The target was a bacterial acyl carrier protein, a small protein of the kind that holds acyl intermediates during biosynthesis. The site comprised the end of a helix and nearby loops, where hydrophobic side chains lay among acidic ones.

Target sequence: MNSREKIRHFVVDNFLFGEDSSLKWDTSFLDDGIVDSTGILELVAFLESEFGVRIADDELVPDNLDSINKVARFIDRKLGGEPLQLSPSLMIA

Starting binder, a nanobody (VHH): QVQLQESGGGLVQAGGSLRLSCAASGNYSSGDPMGWYRQAPGKEREFVAAIFSKGHTIYADSVKGRFTISRDNAKNTVYLQMNSLKPEDTAVYYCASRNRTYWGQGTQVTVSS

A model of the two together, with the target as the first chain:
């Protein structure tokens, strides 16, 4: 099962009563109320355990977590070892 | 801990209506998602309907247009209005919390032909 399928199965089982007919890959978790703030923490715990990643508090943002596709892209970045994007201000440290 | 209690089941003739209630108590947050399931003799428990924190609802195809889920957040109660009942709707109806960790005891609905 690929990353998106694993994430979809978790969301359906934990937040959608096992019913997946309304869940699309880009369905907003926040706009529909599918995942609340406590649910985000449960999702993060699942992602860390399932994919062996660590998710920092400053990464808990809608751009990373608000749909299956967003979560999958975020996890793929962490697993793929994408190079750090250093800004000029970060380089002076 | 959350306690869920169903009520409103009974015997009704085909074409009739019933309204089920699911009262939540304990460590329940008002507006938390709630769902209804049913289990007929010899069959697996199946999804019926759910209502979410922002009022969005979902229904199994077999009940769309006949059943309506709603809630009264002041009473921490979720309702299932069942219209145009059919014998195949005969089952024990259960309410369940968001992650299906907490379940009610169930209420029997029997639809006679």
């Amino acid at each position: 099962m690929n990353s998106r399928e694993k994430i979809r199965h978790f969301v359906v089982d934990n937040f959608l009563f096992g019913e997946d007919s309304s869940l699309k890959w880009d369905t907003s978790f926040l706009d529909d109320g599918i995942v609340d703030s406590t649910g985000i923490l449960e999702l993060v715990a699942f992602l860390e355990s399932e994919f062996g990643v660590r998710i920092a508090d400053d990464e808990l943002v809608p751009d990373n977590l608000d749909s299956i596709n967003k979560v999958a892209r975020f996890i793929d970045r962490k697993l793929g070892g994408e190079p750090l994007q250093l800004s000029p201000s970060l380089m002076i440290a | 801990q959350v306690q869920l209690q169903e009520s409103g089941g009974g015997l009704v003739q085909a074409g009739g209506s019933l309204r089920l209630s699911c009262a939540a108590s304990g460590n329940y947050s008002s507006g938390d998602p709630m769902g209804w399931y049913r289990q007929a003799p010899g069959k697996e428990r199946e999804f019926v309907a759910a209502i979410f924190s922002k009022g969005h609802t979902i229904y199994a195809d077999s009940v769309k247009g006949r059943f309506t889920i709603s809630r009264d957040n002041a009473k921490n109660t979720v309702y299932l209005q069942m219209n145009s009942l059919k014998p195949e709707d005969t089952a024990v109806y259960y309410c369940a919390s968001r992650n299906r960790t907490y379940w009610g005891q169930g209420t029997q609905v029997t639809v006679s032909s």

Residues are numbered sequentially along each chain, not by an antibody scheme. None of these binders was made or assayed, and all structures and binding effects were computed.

In the starting model, target Phe17 lay against binder Pro33, Tyr37, Phe47, Ala50, Phe52 and Arg100. The binder's CDR3 met the helical target residues Asp13, Asn14 and Phe15, while CDR2 reached target Leu16, Glu19, Leu30 and Gly33. Each variant was made from, and compared with, the best design so far, called the reference.

The first variant carried threonine in place of both Ser97 and Asn99 in CDR3. Ser97 had grazed target Phe17, and Asn99 had rested against target Asn14. Compared with the starting design, the pair was predicted to enhance affinity, and the variant became the reference. Thr97 still only grazed Phe17 and Thr99 made no lasting contact, but binder His56 now lay against target Asp32. A small adjustment of the pose may have helped, although neither mutation could be credited alone.

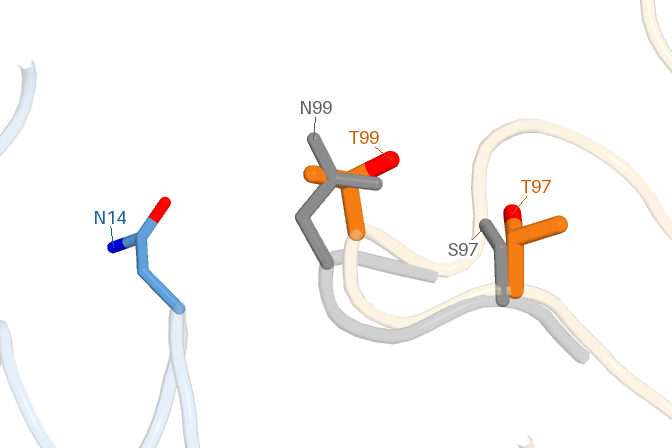
Threonine in place of Ser97 and Asn99 near target Asn14, with old side chains in gray, new ones in orange and target residues in blue. The close-ups each come from a single predicted structure, whose polar contacts are dashed; the text counts only contacts that most of the models share.

The next variant had arginine in place of Pro33, a CDR1 residue that sat against target Phe17. The predicted outcome was a large loss of binding, and the reference was kept. No reliable pose emerged. A long, charged side chain probably suited the aromatic ring less well than compact, nonpolar proline, which may also have stiffened the loop.

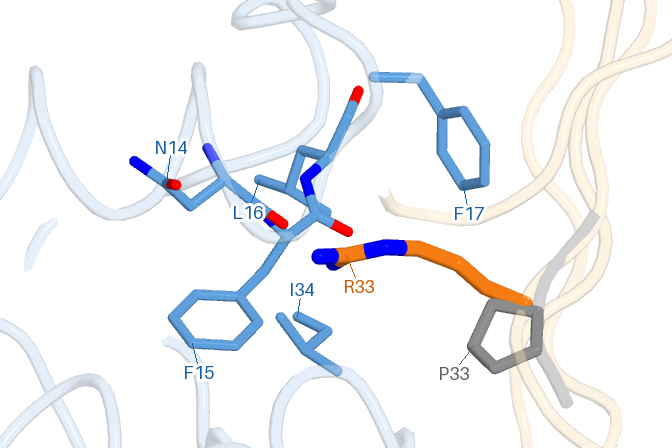
Arginine in place of Pro33, overlaid on the reference pose, with target Asn14, Phe15, Leu16, Phe17 and Ile34.

Lysine in place of Pro33 was combined with threonine in place of Arg100. Pro33 had contacted target Phe17, while Arg100 had formed a salt bridge with target Asp13 and a hydrogen bond to its backbone. Modelled engagement of the target waned sharply, and the variant was set aside. Its placement was uncertain. Either a charge beside Phe17 or removal of the salt bridge could have been responsible.

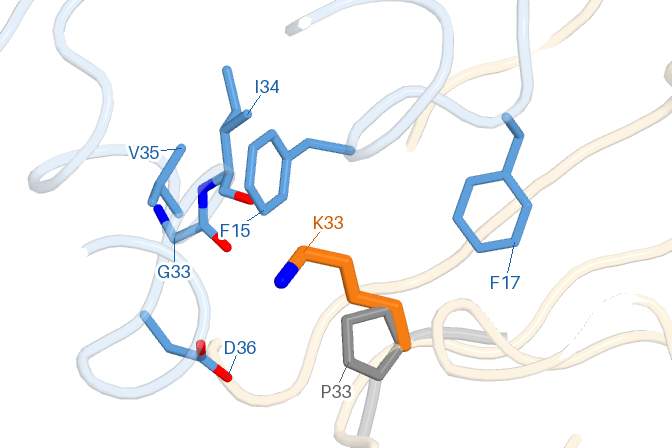
Lysine in place of Pro33, overlaid on the reference pose, with target Phe15, Phe17, Gly33, Ile34, Val35 and Asp36.

Valine in place of Met34 was paired with tyrosine in place of Phe52. Met34 in CDR1 had only brushed target Phe17, whereas Phe52 in CDR2 had pressed against both Leu16 and Phe17. When placed in the reference, these mutations shifted predicted binding very unfavorably and were dropped. The complex was poorly defined. The added hydroxyl may have been unwelcome in a hydrophobic contact, or the branched valine may have disturbed CDR1.

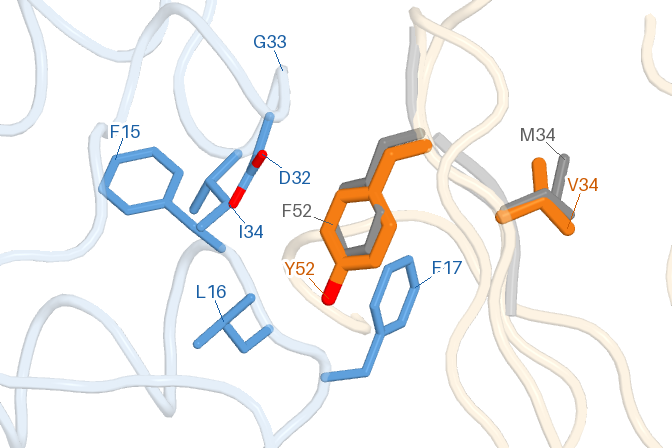
Tyrosine in place of Phe52 and valine in place of Met34, with target Phe15, Leu16, Phe17, Asp32, Gly33 and Ile34.

Another variant contained isoleucine in place of Gly35 in CDR1 and glutamine in place of Ser53 in CDR2. The original residues had lightly touched target Phe17 and Gly33, respectively. Compared with the reference, the pair was predicted to reduce affinity greatly and was not kept. No dependable binding mode was found. Both mutations added bulk near the target, so crowding at either position was plausible.

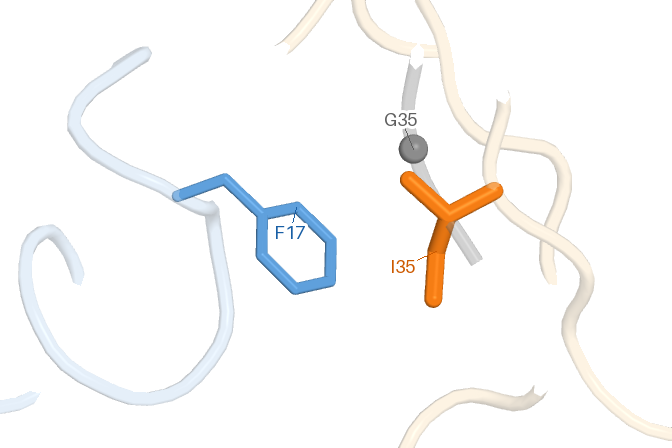
Isoleucine in place of Gly35, with target Phe17.

Phenylalanine in place of Thr97 altered a CDR3 residue at the edge of target Phe17. The computed outcome was a large loss of binding, leaving the reference unchanged. The binder could not be placed with confidence. Since threonine had made little contact, the large ring may have acted by distorting the base of CDR3.

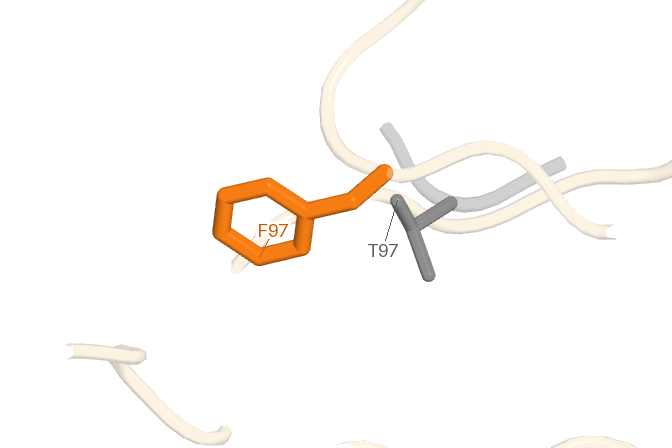
Phenylalanine in place of Thr97, with no target residue close enough to be drawn.

Arginine in place of Lys54 was tested with serine in place of Thr97. Lys54 in CDR2 had hydrogen-bonded to the backbone of target Leu30 and lain against Gly33, while Thr97 had skimmed Phe17. Predicted engagement fell steeply, and both mutations were discarded. The pose was unresolved. Arginine preserved the charge, but its broader tip may have fitted the backbone poorly; the change at position 97 could equally have been the cause.

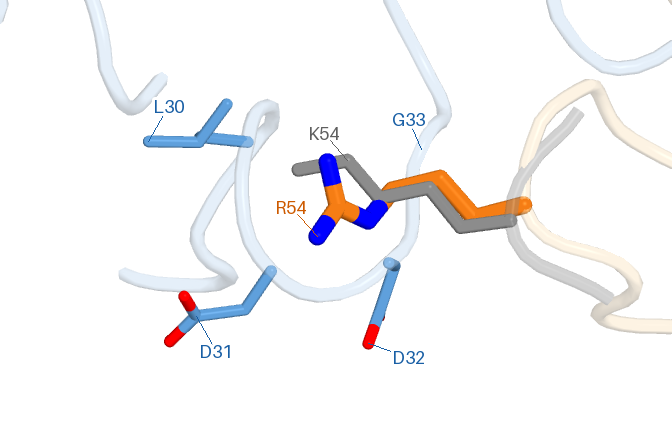
Arginine in place of Lys54, with target Leu30, Asp31, Asp32 and Gly33.

Asparagine in place of Gly35 introduced a polar side chain where the binder had just reached target Phe17. In the reference, this mutation shifted modelled binding strongly for the worse and was rejected. No trustworthy pose remained. Together with the isoleucine variant, this suggested that the absence of a side chain left room for the Phe17 ring.

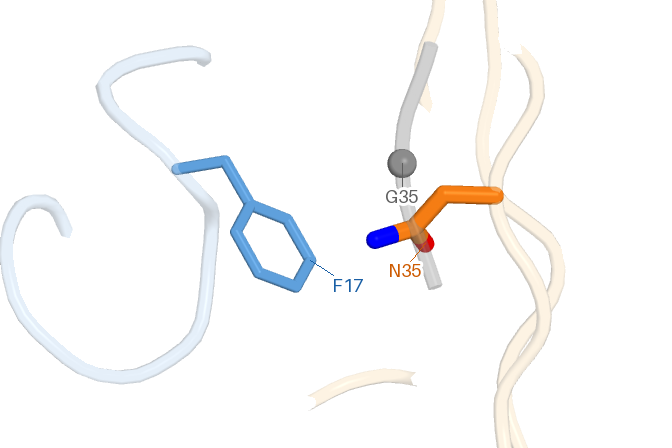
Asparagine in place of Gly35, with target Phe17.

Serine in place of Pro33 was accompanied by valine in place of Ile58 in CDR2. The old residues had rested on target Phe17 and Glu19, respectively. Relative to the reference, the pair was predicted to reduce affinity and was not retained. The pose was again uncertain, although the decline was smaller than for the earlier Pro33 variants. Both replacements offered less nonpolar surface, which may have loosened the fit.

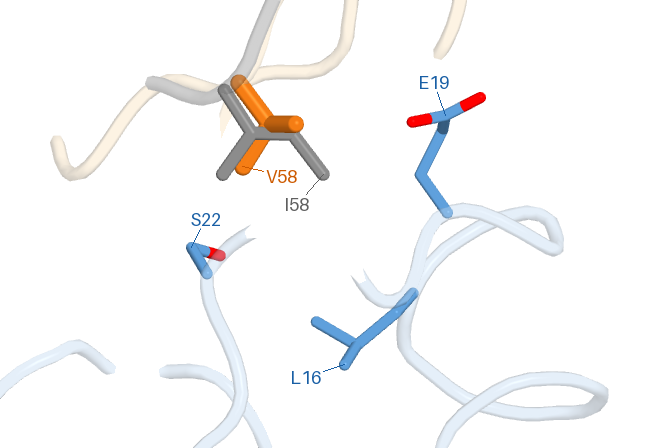
Valine in place of Ile58, with target Leu16, Glu19 and Ser22.

The following variant had tryptophan in place of Gly35 and tyrosine in place of Arg98. Gly35 had bordered target Phe17. Arg98 in CDR3 had contacted target Phe15 and Phe17, hydrogen-bonded to the Asn14 backbone and formed a salt bridge with Glu42. The predicted outcome was a severe loss of binding, so the reference stood. No credible complex was obtained. Given the earlier Gly35 results, crowding by tryptophan was a likely cause, and the effect of tyrosine could not be separated.

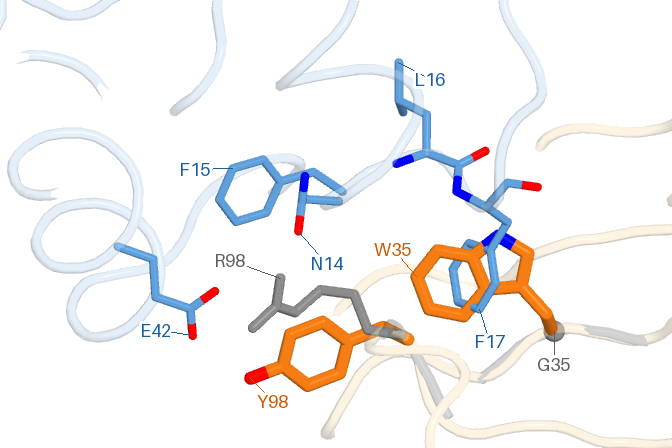
Tyrosine in place of Arg98 and tryptophan in place of Gly35, overlaid on the reference pose, with target Asn14, Phe15, Leu16, Phe17 and Glu42.

Methionine in place of Phe52 and asparagine in place of Ile58 both lay in CDR2. Phe52 had covered target Leu16 and Phe17, and Ile58 had leaned on Glu19. Computed engagement weakened greatly, and the variant was abandoned. Its orientation on the target was unclear. Replacing a rigid ring with a flexible chain, and a hydrocarbon with an amide, may have eroded this nonpolar face.

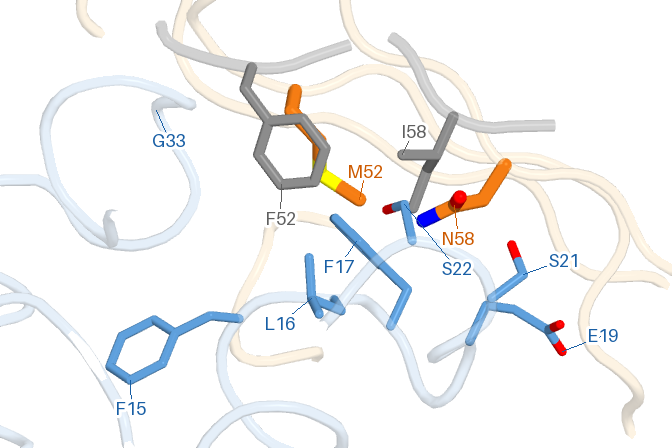
Methionine in place of Phe52 and asparagine in place of Ile58, with target Phe15, Leu16, Phe17, Glu19, Ser21, Ser22 and Gly33.

Valine in place of Pro33 was joined by tyrosine in place of Ala96 in CDR3. Pro33 had lain against target Phe17, which Ala96 had only brushed. When placed in the reference, the mutations shifted predicted binding very unfavorably and were not kept. The model gave no settled pose. Valine may have lacked the shape and rigidity of proline, or tyrosine may have been too large for the space beside Phe17.

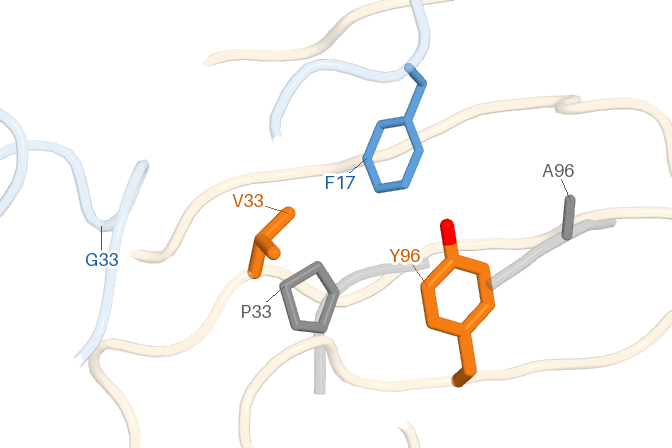
Valine in place of Pro33 and tyrosine in place of Ala96, with target Phe17 and Gly33.

Asparagine was then put in place of both Arg98 and Thr99. Arg98 had contacted target Asn14, Phe15, Phe17 and Glu42, whereas Thr99 had no consistent partner. Compared with the reference, the pair was predicted to enhance affinity, and this variant became the new reference. Asn98 still lay against Phe15 and Phe17, hydrogen-bonded to the Phe15 backbone and formed a main-chain hydrogen bond with Phe17. The restored Asn99 again met Asn14.

The shorter residue at position 98 may have let the two backbones pair, although the mutations were not tested separately. The predicted gain came despite losing the Glu42 salt bridge, the binder His56 contact with target Asp32, and the hydrogen bond from binder Arg100 to the Asp13 backbone.

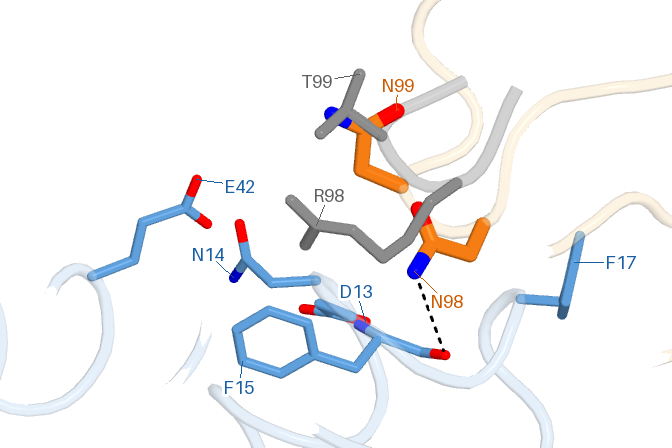
Asparagine in place of Arg98 and Thr99, with target Asp13, Asn14, Phe15, Phe17 and Glu42.

Arginine in place of Asn99 was combined with histidine in place of Arg100. Asn99 had touched target Asn14, and Arg100 had paired with Asp13 and rested on Phe17. The modelled outcome was a large loss of binding, and the reference was retained. No reliable pose was found. Histidine, shorter and mostly uncharged, probably could not maintain the salt bridge, though Arg99 may also have interfered.

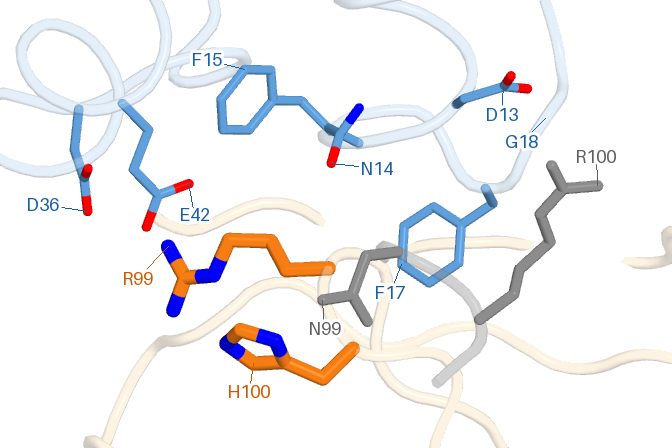
Arginine in place of Asn99 and histidine in place of Arg100, overlaid on the reference pose, with target Asp13, Asn14, Phe15, Phe17, Gly18, Asp36 and Glu42.

Tyrosine in place of Phe52 was next paired with serine in place of Thr97. Phe52 had contacted target Leu16 and Phe17, and Thr97 had grazed Phe17. Predicted engagement waned markedly, and the variant was discarded. The binding mode was undetermined. Both Tyr52 variants had thus fared poorly, but each carried a second mutation, so the hydroxyl could not be singled out.

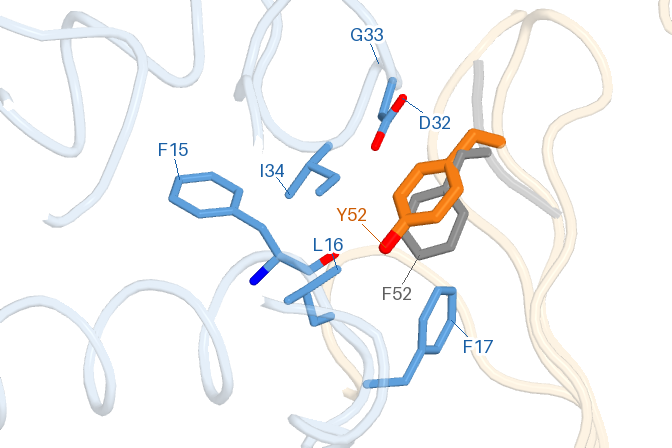
Tyrosine in place of Phe52, overlaid on the reference pose, with target Phe15, Leu16, Phe17, Asp32, Gly33 and Ile34.

Serine in place of Thr97 was also tested alone, removing a methyl group from a residue in marginal contact with target Phe17. In the reference, it shifted computed binding strongly for the worse and was rejected. The pose became uncertain, which so slight a contact did not explain. Threonine may have supported the shape of CDR3, although the starting design had accommodated serine. This mutation might therefore account for the predicted losses in the Arg54 variant and the second Tyr52 variant.

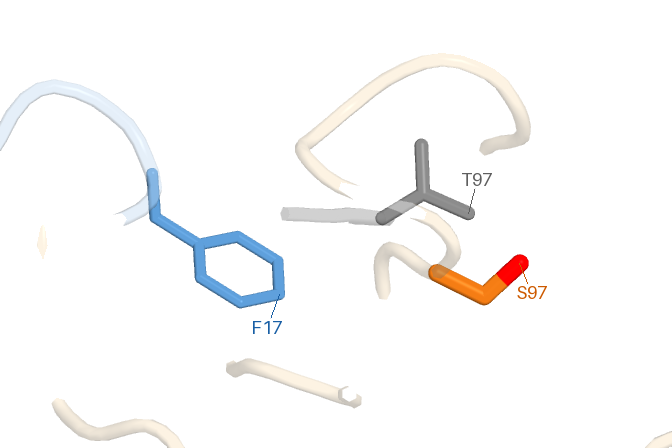
Serine in place of Thr97, with target Phe17.

Leucine in place of Met34 was combined with lysine in place of His56 in CDR2. The old residues had made only glancing contact with target Phe17 and Asp32, respectively. Compared with the reference, the pair was predicted to enhance affinity and was carried forward. Leu34 remained peripheral, while Lys56 lay against target Asp32 and formed a salt bridge with it. That charge pairing was the likelier source of the gain, though it was not isolated. The binder's own Asp32 also came near the like-charged target Asp36.

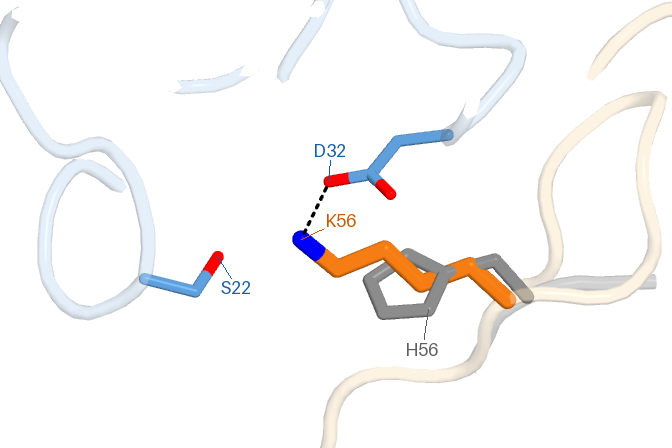
Lysine in place of His56, with target Ser22 and Asp32.

Valine in place of Ala96 enlarged a CDR3 side chain that had scarcely reached target Phe17. The predicted outcome was a gain in binding, and the variant became the reference. Val96 now sat against Phe17, probably filling a gap too small for the tyrosine tried earlier. Binder Tyr37 no longer lay against Phe17 but kept its hydrogen bond to that residue's backbone, and binder Asn98 lost its bond to the Phe15 backbone.

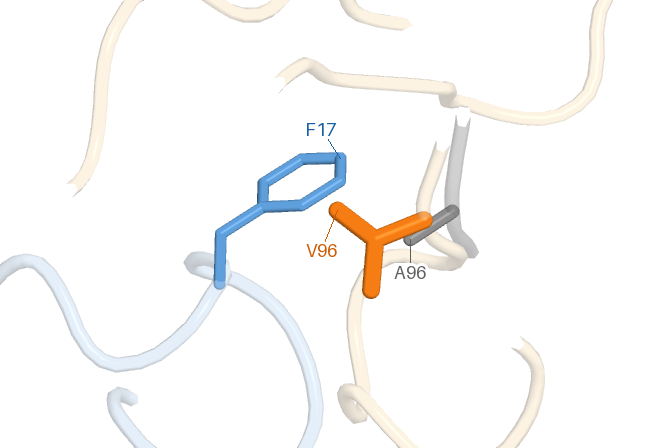
Valine in place of Ala96, with target Phe17.

This variant was the best overall, with a confidently modelled interface and far better predicted binding than the starting design. It differed from the start by Leu34, Lys56, Val96, Thr97 and Asn98.

Final binder: QVQLQESGGGLVQAGGSLRLSCAASGNYSSGDPLGWYRQAPGKEREFVAAIFSKGKTIYADSVKGRFTISRDNAKNTVYLQMNSLKPEDTAVYYCVTNNRTYWGQGTQVTVSS

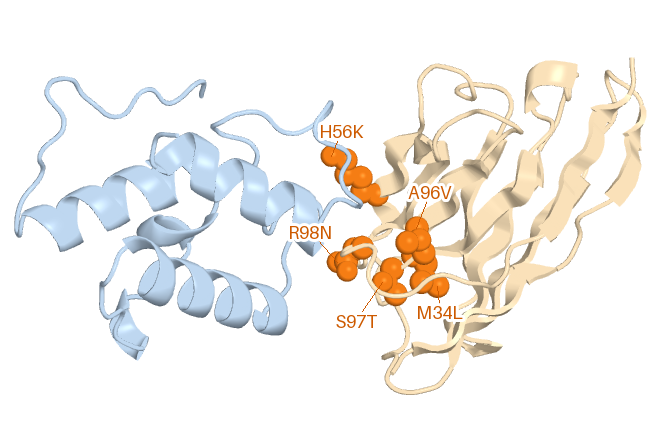
The whole final complex, with the target in pale blue, the binder in pale orange and side chains that differ from the start as orange spheres.

Overall, the predictions favored a close-fitting, mostly nonpolar pocket for target Phe17. Binder Pro33, Phe47, Ala50, Phe52 and Val96 lined it, with glycine at position 35 apparently leaving room and threonine preferred at position 97. Polar groups held the neighboring target backbone: binder Tyr37 and Asn98 bonded to Phe17, Ser53 to Gly33, and Lys54 to Leu30. Around the rim, the favored design placed long basic side chains opposite acidic ones, binder Arg100 at target Asp13 and Lys56 at target Asp32, while binder Ile58 rested on Glu19 and Asn99 on Asn14.

The predictions disfavored arginine at binder position 33, an added side chain at position 35, and either phenylalanine or serine at position 97. Variants that replaced Phe52, Lys54, Ile58 or Arg100 also fared poorly, but always alongside another mutation, so the case for preserving those residues rested largely on their modelled contacts.